Biochemist: The target is the RNA polymerase alpha subunit C-terminal domain-containing protein from Mucilaginibacter, and the binder is a nanobody, each numbered sequentially along the chain shown.

Target sequence: MKNPEILSVPIHKLPVSRLFKQGSERLGFGTLQEILDETPGKLMKKENFNYVWFGELIDILTAEGLLHLLQPTQGNSRV

Starting nanobody sequence: QVQLVESGGGLVQAGGSLRLSCAASGSISSIEYMGWYRQAPGKQRELVAAIALGRPIYYADSVKGRFTLSRDNAKNTVYLQMNSLKPEDTAVYYCNVLSGGLYWGQGTQVTVSS

All structures and binding effects here are computed with a model, not measured in the laboratory. The first mutant carries I51→F, in CDR2. What does I51 do, and what follows from the substitution?

Structural biologist: I51 only grazes the target's Y51. With F51, predicted affinity is higher, so this mutant becomes the working design. F51 itself still only grazes Y51, but the binder's Y33 and N96 now both reach the target's I58. The larger aromatic side chain may help indirectly, though its own contacts don't explain the gain.

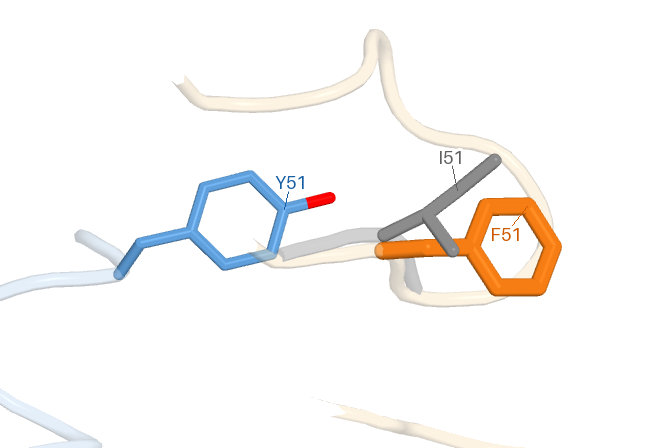
Close-up of I51→F beside the target's Y51, with the old side chain gray, the new one orange and the target residue blue. Dashes in these pictures mark polar contacts in a single prediction; only those that persist from model to model count as bonds in the text.

Biochemist: Next is Y33→F in CDR1, which removes only a hydroxyl. What is Y33 touching?

Structural biologist: Y33 lies against four target residues, M44, Y51, F54 and I58, all on helices. Predicted affinity is much lower for the mutant, and the working design keeps Y33. F33 has no reliably predicted position, so there are no new contacts to compare. Since the ring is retained, the lost hydroxyl probably matters, although no hydrogen bond from it is listed.

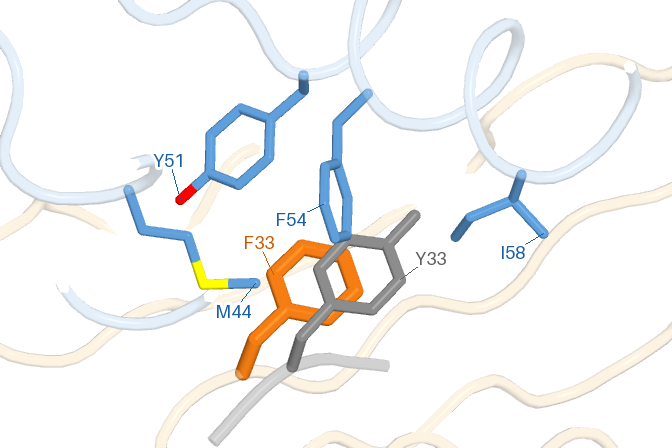
Close-up of Y33→F with the target's M44, Y51, F54 and I58.

Biochemist: R55→F, in CDR2, trades a positive charge for an aromatic ring. What does the arginine contribute?

Structural biologist: Its side chain hydrogen-bonds to the target's backbone at M44 and K46, and also lies against F49 and Y51. The substitution leaves predicted affinity much lower, so R55 stays. The placement of F55 is too uncertain to assign contacts. A likely reason is that phenylalanine, with no polar group on its side chain, cannot replace those hydrogen bonds.

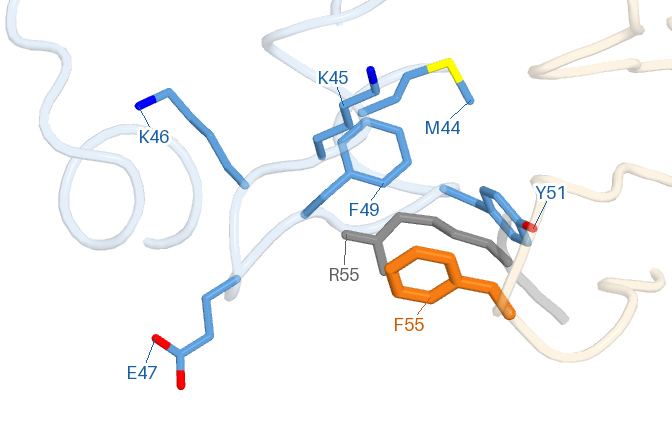
Close-up of R55→F with the target's M44, K45, K46, E47, F49 and Y51.

Biochemist: In CDR3, L98→V shortens a nonpolar side chain. Where does L98 sit?

Structural biologist: In the working design it rests on the target's P40. Predicted affinity is lower with valine, and the mutant is set aside. V98 isn't placed dependably, so its contacts remain unknown. The smaller side chain may simply cover less of this nonpolar spot.

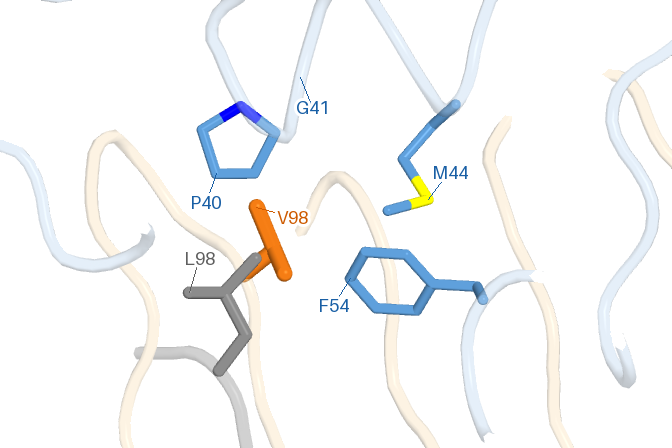
Close-up of L98→V with the target's P40, G41, M44 and F54.

Biochemist: Y58→I, back in CDR2, replaces an aromatic residue with a branched aliphatic one. What is at stake?

Structural biologist: Y58 contacts the target's neighbouring helical residues Y51 and V52. The prediction is for much lower affinity, and Y58 is retained. No trustworthy position emerges for I58. Losing the aromatic ring is a plausible cause, since isoleucine is still nonpolar but offers no flat face to Y51.

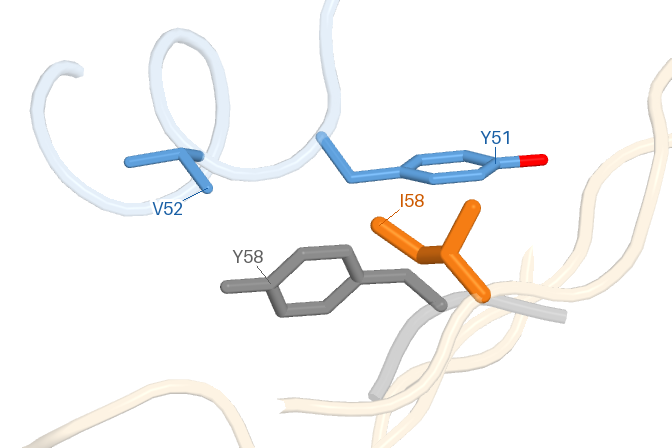
Close-up of Y58→I with the target's Y51 and V52.

Biochemist: The same position then receives methionine, Y58→M. That side chain is long, flexible and unbranched. Does it fill the role of Y58 against Y51 and V52?

Structural biologist: Not fully: predicted affinity is lower, though the drop is smaller than with isoleucine. The working design is unchanged. M58 still meets the target's Y51 but no longer V52. Its length may preserve part of the contact, without the tyrosine's ring.

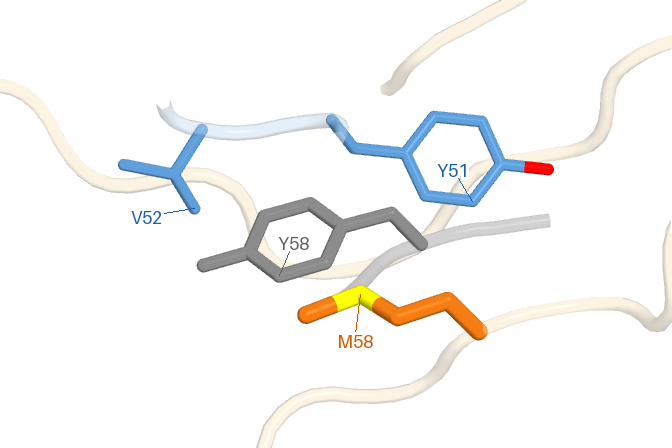
Close-up of Y58→M with the target's Y51 and V52.

Biochemist: L102→F, in CDR3, enlarges a nonpolar side chain. Which target residues surround L102?

Structural biologist: I58 and L67 on helices, and L70 in a loop. Predicted affinity is higher with phenylalanine, and F102 joins F51 in the working design. F102 keeps all three contacts and adds the target's P40 and F54. Elsewhere, the binder's W104 now lies against T62, while N96 loses its firm contact with I58. The larger aromatic side chain probably covers more of this nonpolar surface.

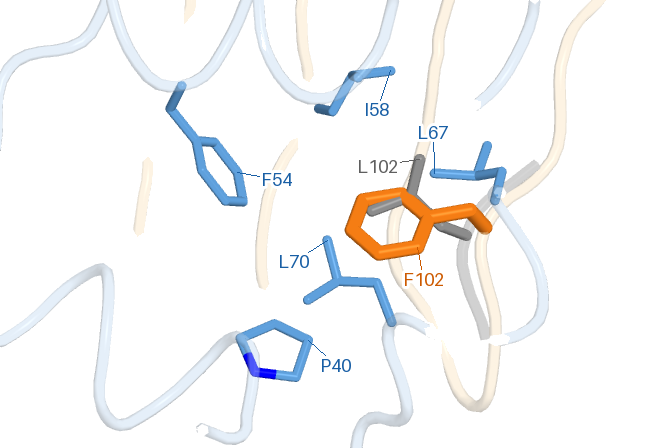
Close-up of L102→F with the target's P40, F54, I58, L67 and L70.

Biochemist: With F102 in place, Y58→I is tried again. Y58 still touches the target's Y51 and V52. Does the new background change the answer?

Structural biologist: It doesn't. Predicted affinity is again much lower, and the working design keeps Y58. I58 has no dependable position here either. The repeat agrees with the earlier inference that a branched aliphatic side chain is a poor stand-in for the aromatic ring.

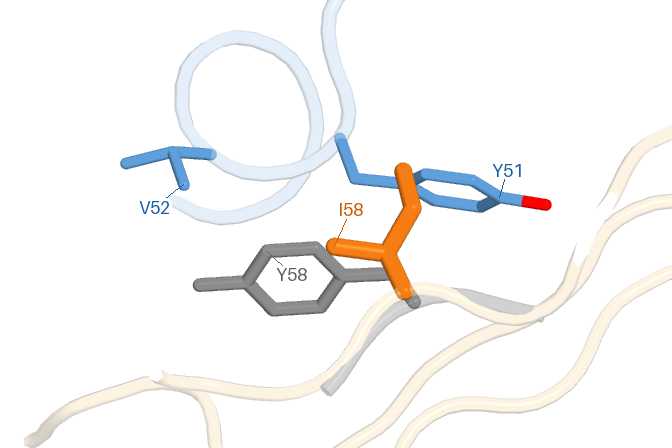
Close-up of Y58→I, laid onto the earlier design's pose, with the target's Y51 and V52.

Biochemist: The next mutant combines P56→I + Y58→H + F102→Y. What do the three original residues do?

Structural biologist: P56 makes a hydrogen bond to the target's Y51 through its own backbone. Y58 touches Y51 and V52, and F102 covers P40, F54, I58, L67 and L70. Together, the substitutions give much lower predicted affinity, so none is carried forward. None of the new side chains is placed well enough to read its contacts. The added hydroxyl of Y102 may suit that nonpolar surface poorly, but the three effects cannot be separated.

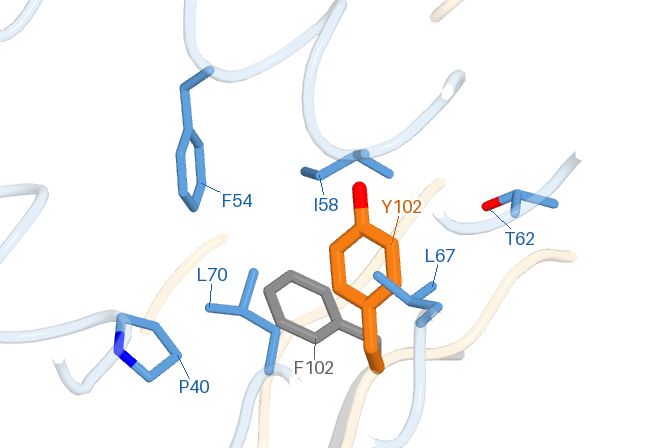
Close-up of F102→Y, laid onto the earlier design's pose, with the target's P40, F54, I58, T62, L67 and L70.

Biochemist: Another triple mutant: Y33→F + R55→K + Y58→G. What do these positions supply beforehand?

Structural biologist: Y33 meets the target's M44, Y51, F54 and I58. R55 hydrogen-bonds to the backbone of M44 and K46 and touches F49 and Y51, while Y58 covers Y51 and V52. Much lower predicted affinity is the result, and the working design stands. All three replacements lack a reliable position. Y33→F was already harmful alone, and glycine removes the whole side chain at 58. Lysine keeps the positive charge at 55, but its own effect isn't isolated.

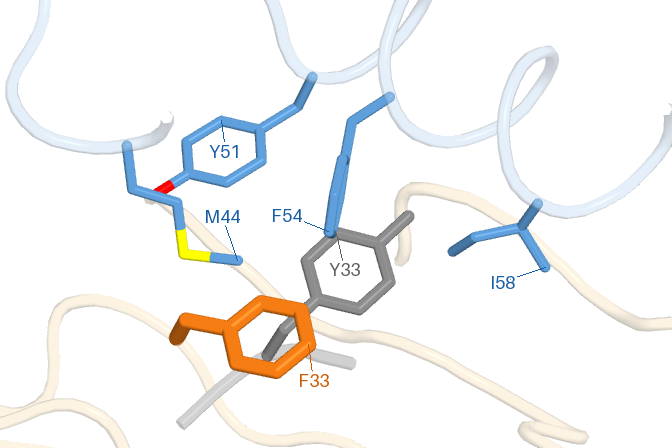
Close-up of Y33→F from this mutant with the target's M44, Y51, F54 and I58.

Biochemist: At position 98, L98→F now tests a larger nonpolar side chain. L98 still rests on the target's P40. What changes?

Structural biologist: Very little in the ranking: predicted affinity is about the same, and leucine is kept. F98 touches P40 and adds the target's M44 and P72. Those extra contacts bring no clear predicted benefit, and nothing in the contacts says why.

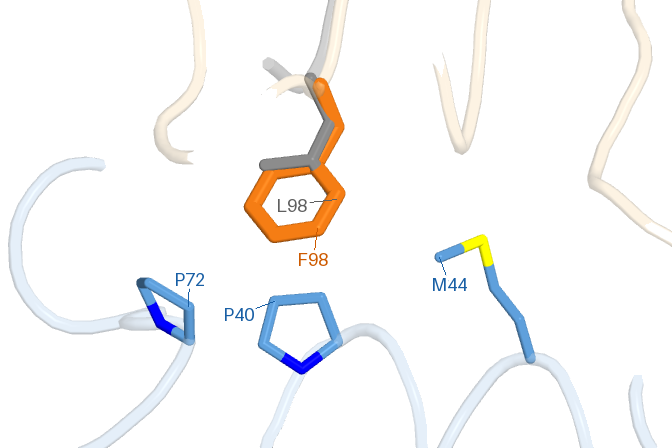
Close-up of L98→F with the target's P40, M44 and P72.

Biochemist: L98→R puts a long, positively charged side chain in the same place, against P40. How does it compare?

Structural biologist: Predicted affinity is much lower, so L98 remains. R98 does still contact the target's P40, but the binder's W104 no longer lies against T62. A charged group is probably a poor match for a spot where leucine makes a purely nonpolar contact.

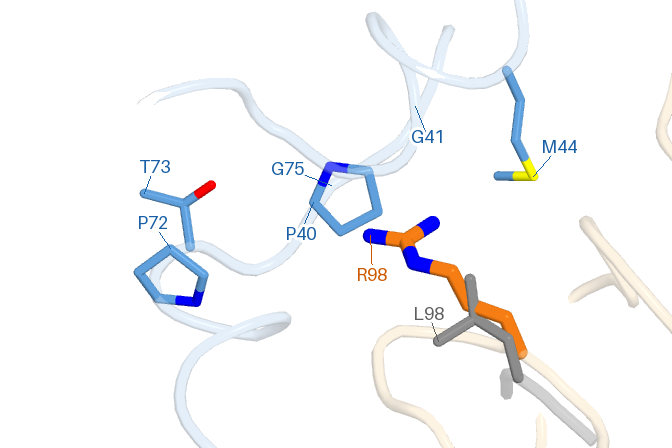
Close-up of L98→R with the target's P40, G41, M44, P72, T73 and G75.

Biochemist: The next mutant has Y33→W + M34→A + L53→I, spanning CDR1 and CDR2. Which of the originals touch the target?

Structural biologist: Only Y33 has steady contacts, with the target's M44, Y51, F54 and I58. M34 and L53 have none. The combination gives higher predicted affinity, and all three substitutions enter the working design. W33 keeps the same four contacts, while A34 and I53 still make no steady ones. Elsewhere, the side chain of Y37 gains a hydrogen bond to the backbone of G55 and A52 reaches F49, but L47 loses Y51. The larger aromatic ring of W33 may contribute, though no single substitution can claim the gain.

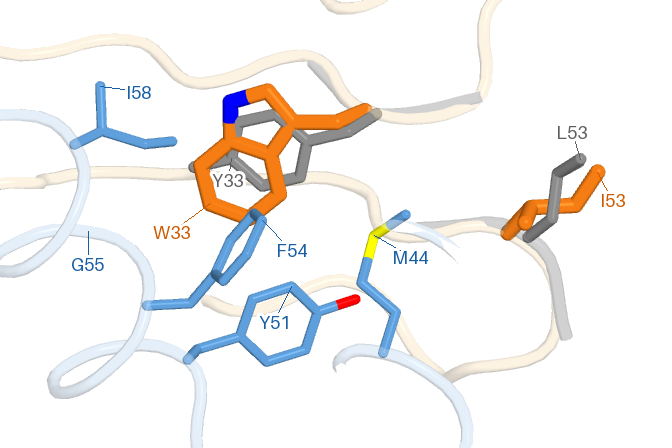
Close-up of Y33→W and L53→I with the target's M44, Y51, F54, G55 and I58.

Biochemist: Y58→N makes position 58 smaller and more polar. Y58 still contacts the target's Y51 and V52. What happens?

Structural biologist: Predicted affinity is lower, and tyrosine stays. N58 retains a contact with Y51 but gives up V52. The likely reason is size: asparagine is small and has no ring with which to cover both residues.

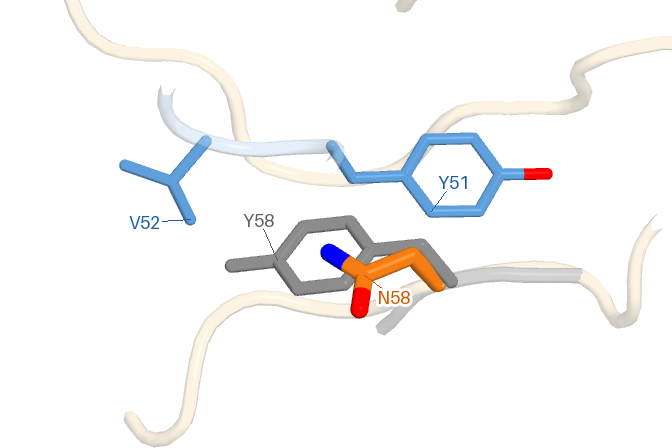
Close-up of Y58→N with the target's Y51 and V52.

Biochemist: Now P56→Y + Y58→M + N96→W, two substitutions in CDR2 and one in CDR3. What is being replaced?

Structural biologist: P56 has its backbone hydrogen bond to the target's Y51, Y58 touches Y51 and V52, and N96 lightly brushes I58 and L67. Predicted affinity is much lower, and the working design is left alone. The positions of Y56, M58 and W96 are all unclear. Y58→M was unfavorable by itself in an earlier background. The larger drop here may involve the bulky additions at 56 and 96, but their shares are unknown.

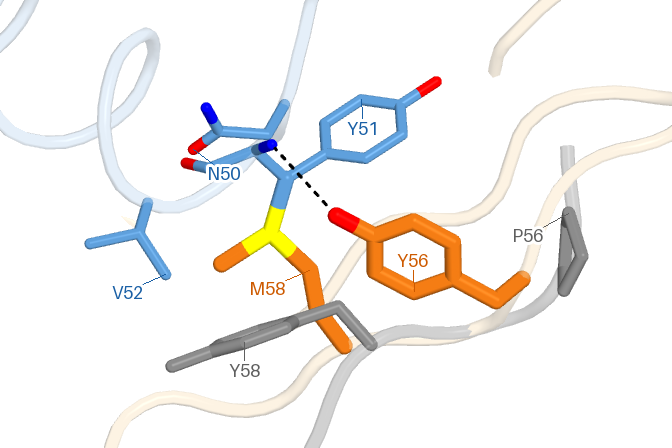
Close-up of P56→Y and Y58→M with the target's N50, Y51 and V52.

Biochemist: W33→F + R55→T + G100→E touches all three CDRs. What do the current residues do?

Structural biologist: W33 covers the target's M44, Y51, F54 and I58. R55 hydrogen-bonds to the backbone of M44 and K46 and meets F49 and Y51. G100 just grazes P72. This mutant has much lower predicted affinity, so nothing is carried forward. None of the replacements has a dependable placement. Threonine is shorter than arginine and uncharged, which may cost the contacts at 55, but the effects of F33 and E100 are mixed in.

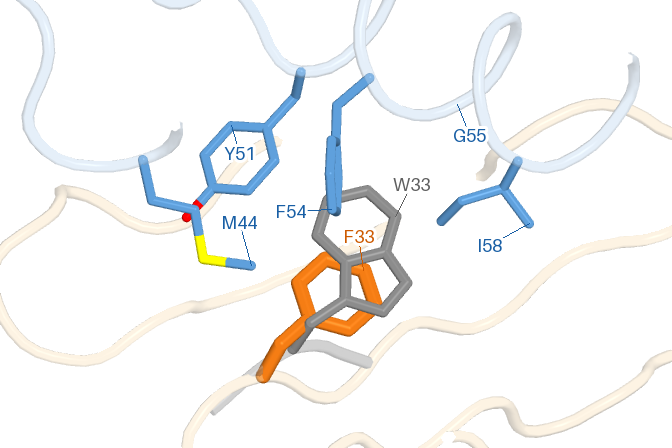
Close-up of W33→F with the target's M44, Y51, F54, G55 and I58.

Biochemist: G100→P changes only that CDR3 glycine, beside P72. Does it matter?

Structural biologist: Hardly, by this prediction: affinity is about the same, and G100 is kept. P100 grazes the target's P72 just as glycine did. A residue at the edge of the contact probably has little influence when its replacement is small and uncharged.

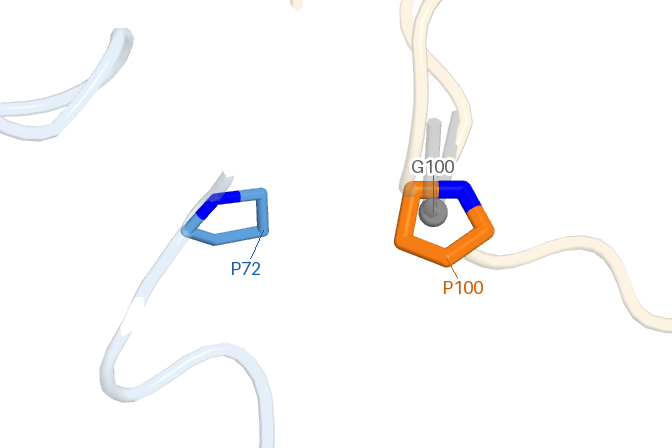
Close-up of G100→P with the target's P72.

Biochemist: Consider Y58→H + N96→D + L98→I. What do the three positions touch beforehand?

Structural biologist: Y58 contacts the target's Y51 and V52, N96 brushes I58 and L67, and L98 now rests on both P40 and P72. Predicted affinity is much lower, and the working design stays put. H58 keeps Y51 but loses V52, D96 only brushes I58, and I98 adds F54 to P40 and P72. The binder's W104 gains L67. Its Y37 gains I58 but loses the hydrogen bond to G55 and its contacts with G55 and D59. Those losses may explain part of the drop, though not which substitution causes it.

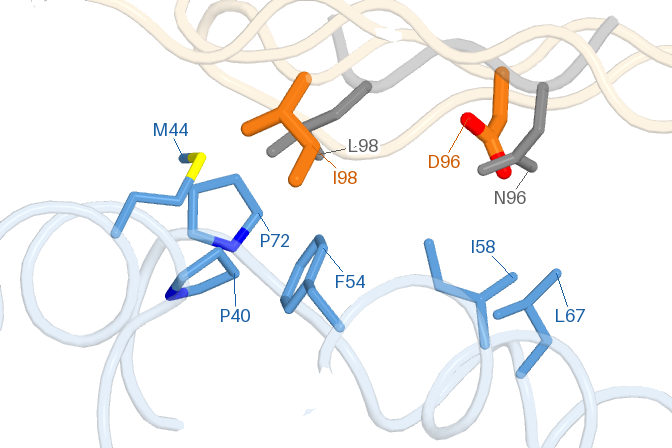
Close-up of L98→I and N96→D with the target's P40, M44, F54, I58, L67 and P72.

Biochemist: L98→F is repeated in the design that carries W33. L98 contacts the target's P40 and P72 here. Is phenylalanine any different this time?

Structural biologist: Predicted affinity is about the same once more, so leucine stays. F98 touches the same two residues, P40 and P72. That unchanged pair of contacts fits the neutral result.

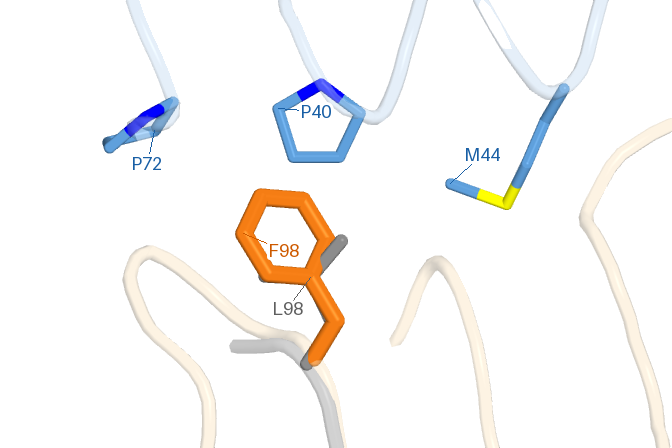
Close-up of L98→F with the target's P40, M44 and P72.

Biochemist: Which design is best overall, and how does it compare with the start?

Structural biologist: It is the working design with I51→F + L102→F + Y33→W + M34→A + L53→I. Its predicted affinity is much higher than that of the starting nanobody.

Final nanobody sequence: QVQLVESGGGLVQAGGSLRLSCAASGSISSIEWAGWYRQAPGKQRELVAAFAIGRPIYYADSVKGRFTLSRDNAKNTVYLQMNSLKPEDTAVYYCNVLSGGFYWGQGTQVTVSS

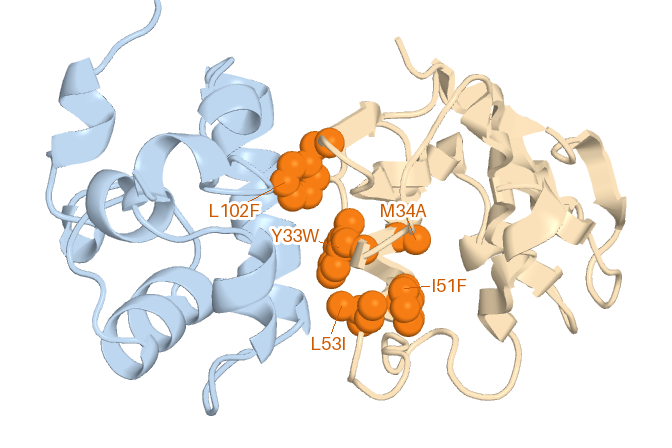
The whole final complex, with the target pale blue, the binder pale orange, and the side chains that differ from the start shown as orange spheres.

Biochemist: What, then, does this target want from a binder?

Structural biologist: The predictions favor broad aromatic side chains over its nonpolar helical surface, with a few well-placed polar contacts around them. At 33, tyrosine and tryptophan both serve against M44, Y51, F54 and I58. Phenylalanine fails alone and appears in two failed combinations, so a ring with a polar group looks safer. At 102, phenylalanine is favored over leucine against P40, F54, I58, L67 and L70. Tyrosine there is doubtful, having been tested only in a combination.

Biochemist: And the remaining CDR2 and CDR3 positions?

Structural biologist: Keep arginine at 55, where its side chain hydrogen-bonds to the backbone of M44 and K46. Phenylalanine is clearly unfavorable there, while lysine and threonine were tried only in failed combinations. Keep tyrosine at 58 for Y51 and V52: isoleucine, methionine and asparagine each lower predicted affinity alone. Histidine and glycine appear only in failed combinations. At 98, leucine or phenylalanine suits P40 and P72. Valine is worse and arginine much worse, while isoleucine's own effect is unresolved.

Biochemist: What about the quieter positions?

Structural biologist: Phenylalanine at 51 is favored, though its contacts don't show why. Proline at 56 is best left alone, because its backbone bonds to Y51 and both replacements came in failed combinations. Position 100 tolerates proline, but glutamate is untested alone, as are the changes at 96. In the framework, keep R45 for its salt bridge with D59, Y37 for G55 and D59, and W104 for I58 and T62. Those three were never substituted, so their value is inferred from contacts only. Above all, avoid placing charge on the nonpolar patch at 98 or trimming the aromatic side chains that cover Y51.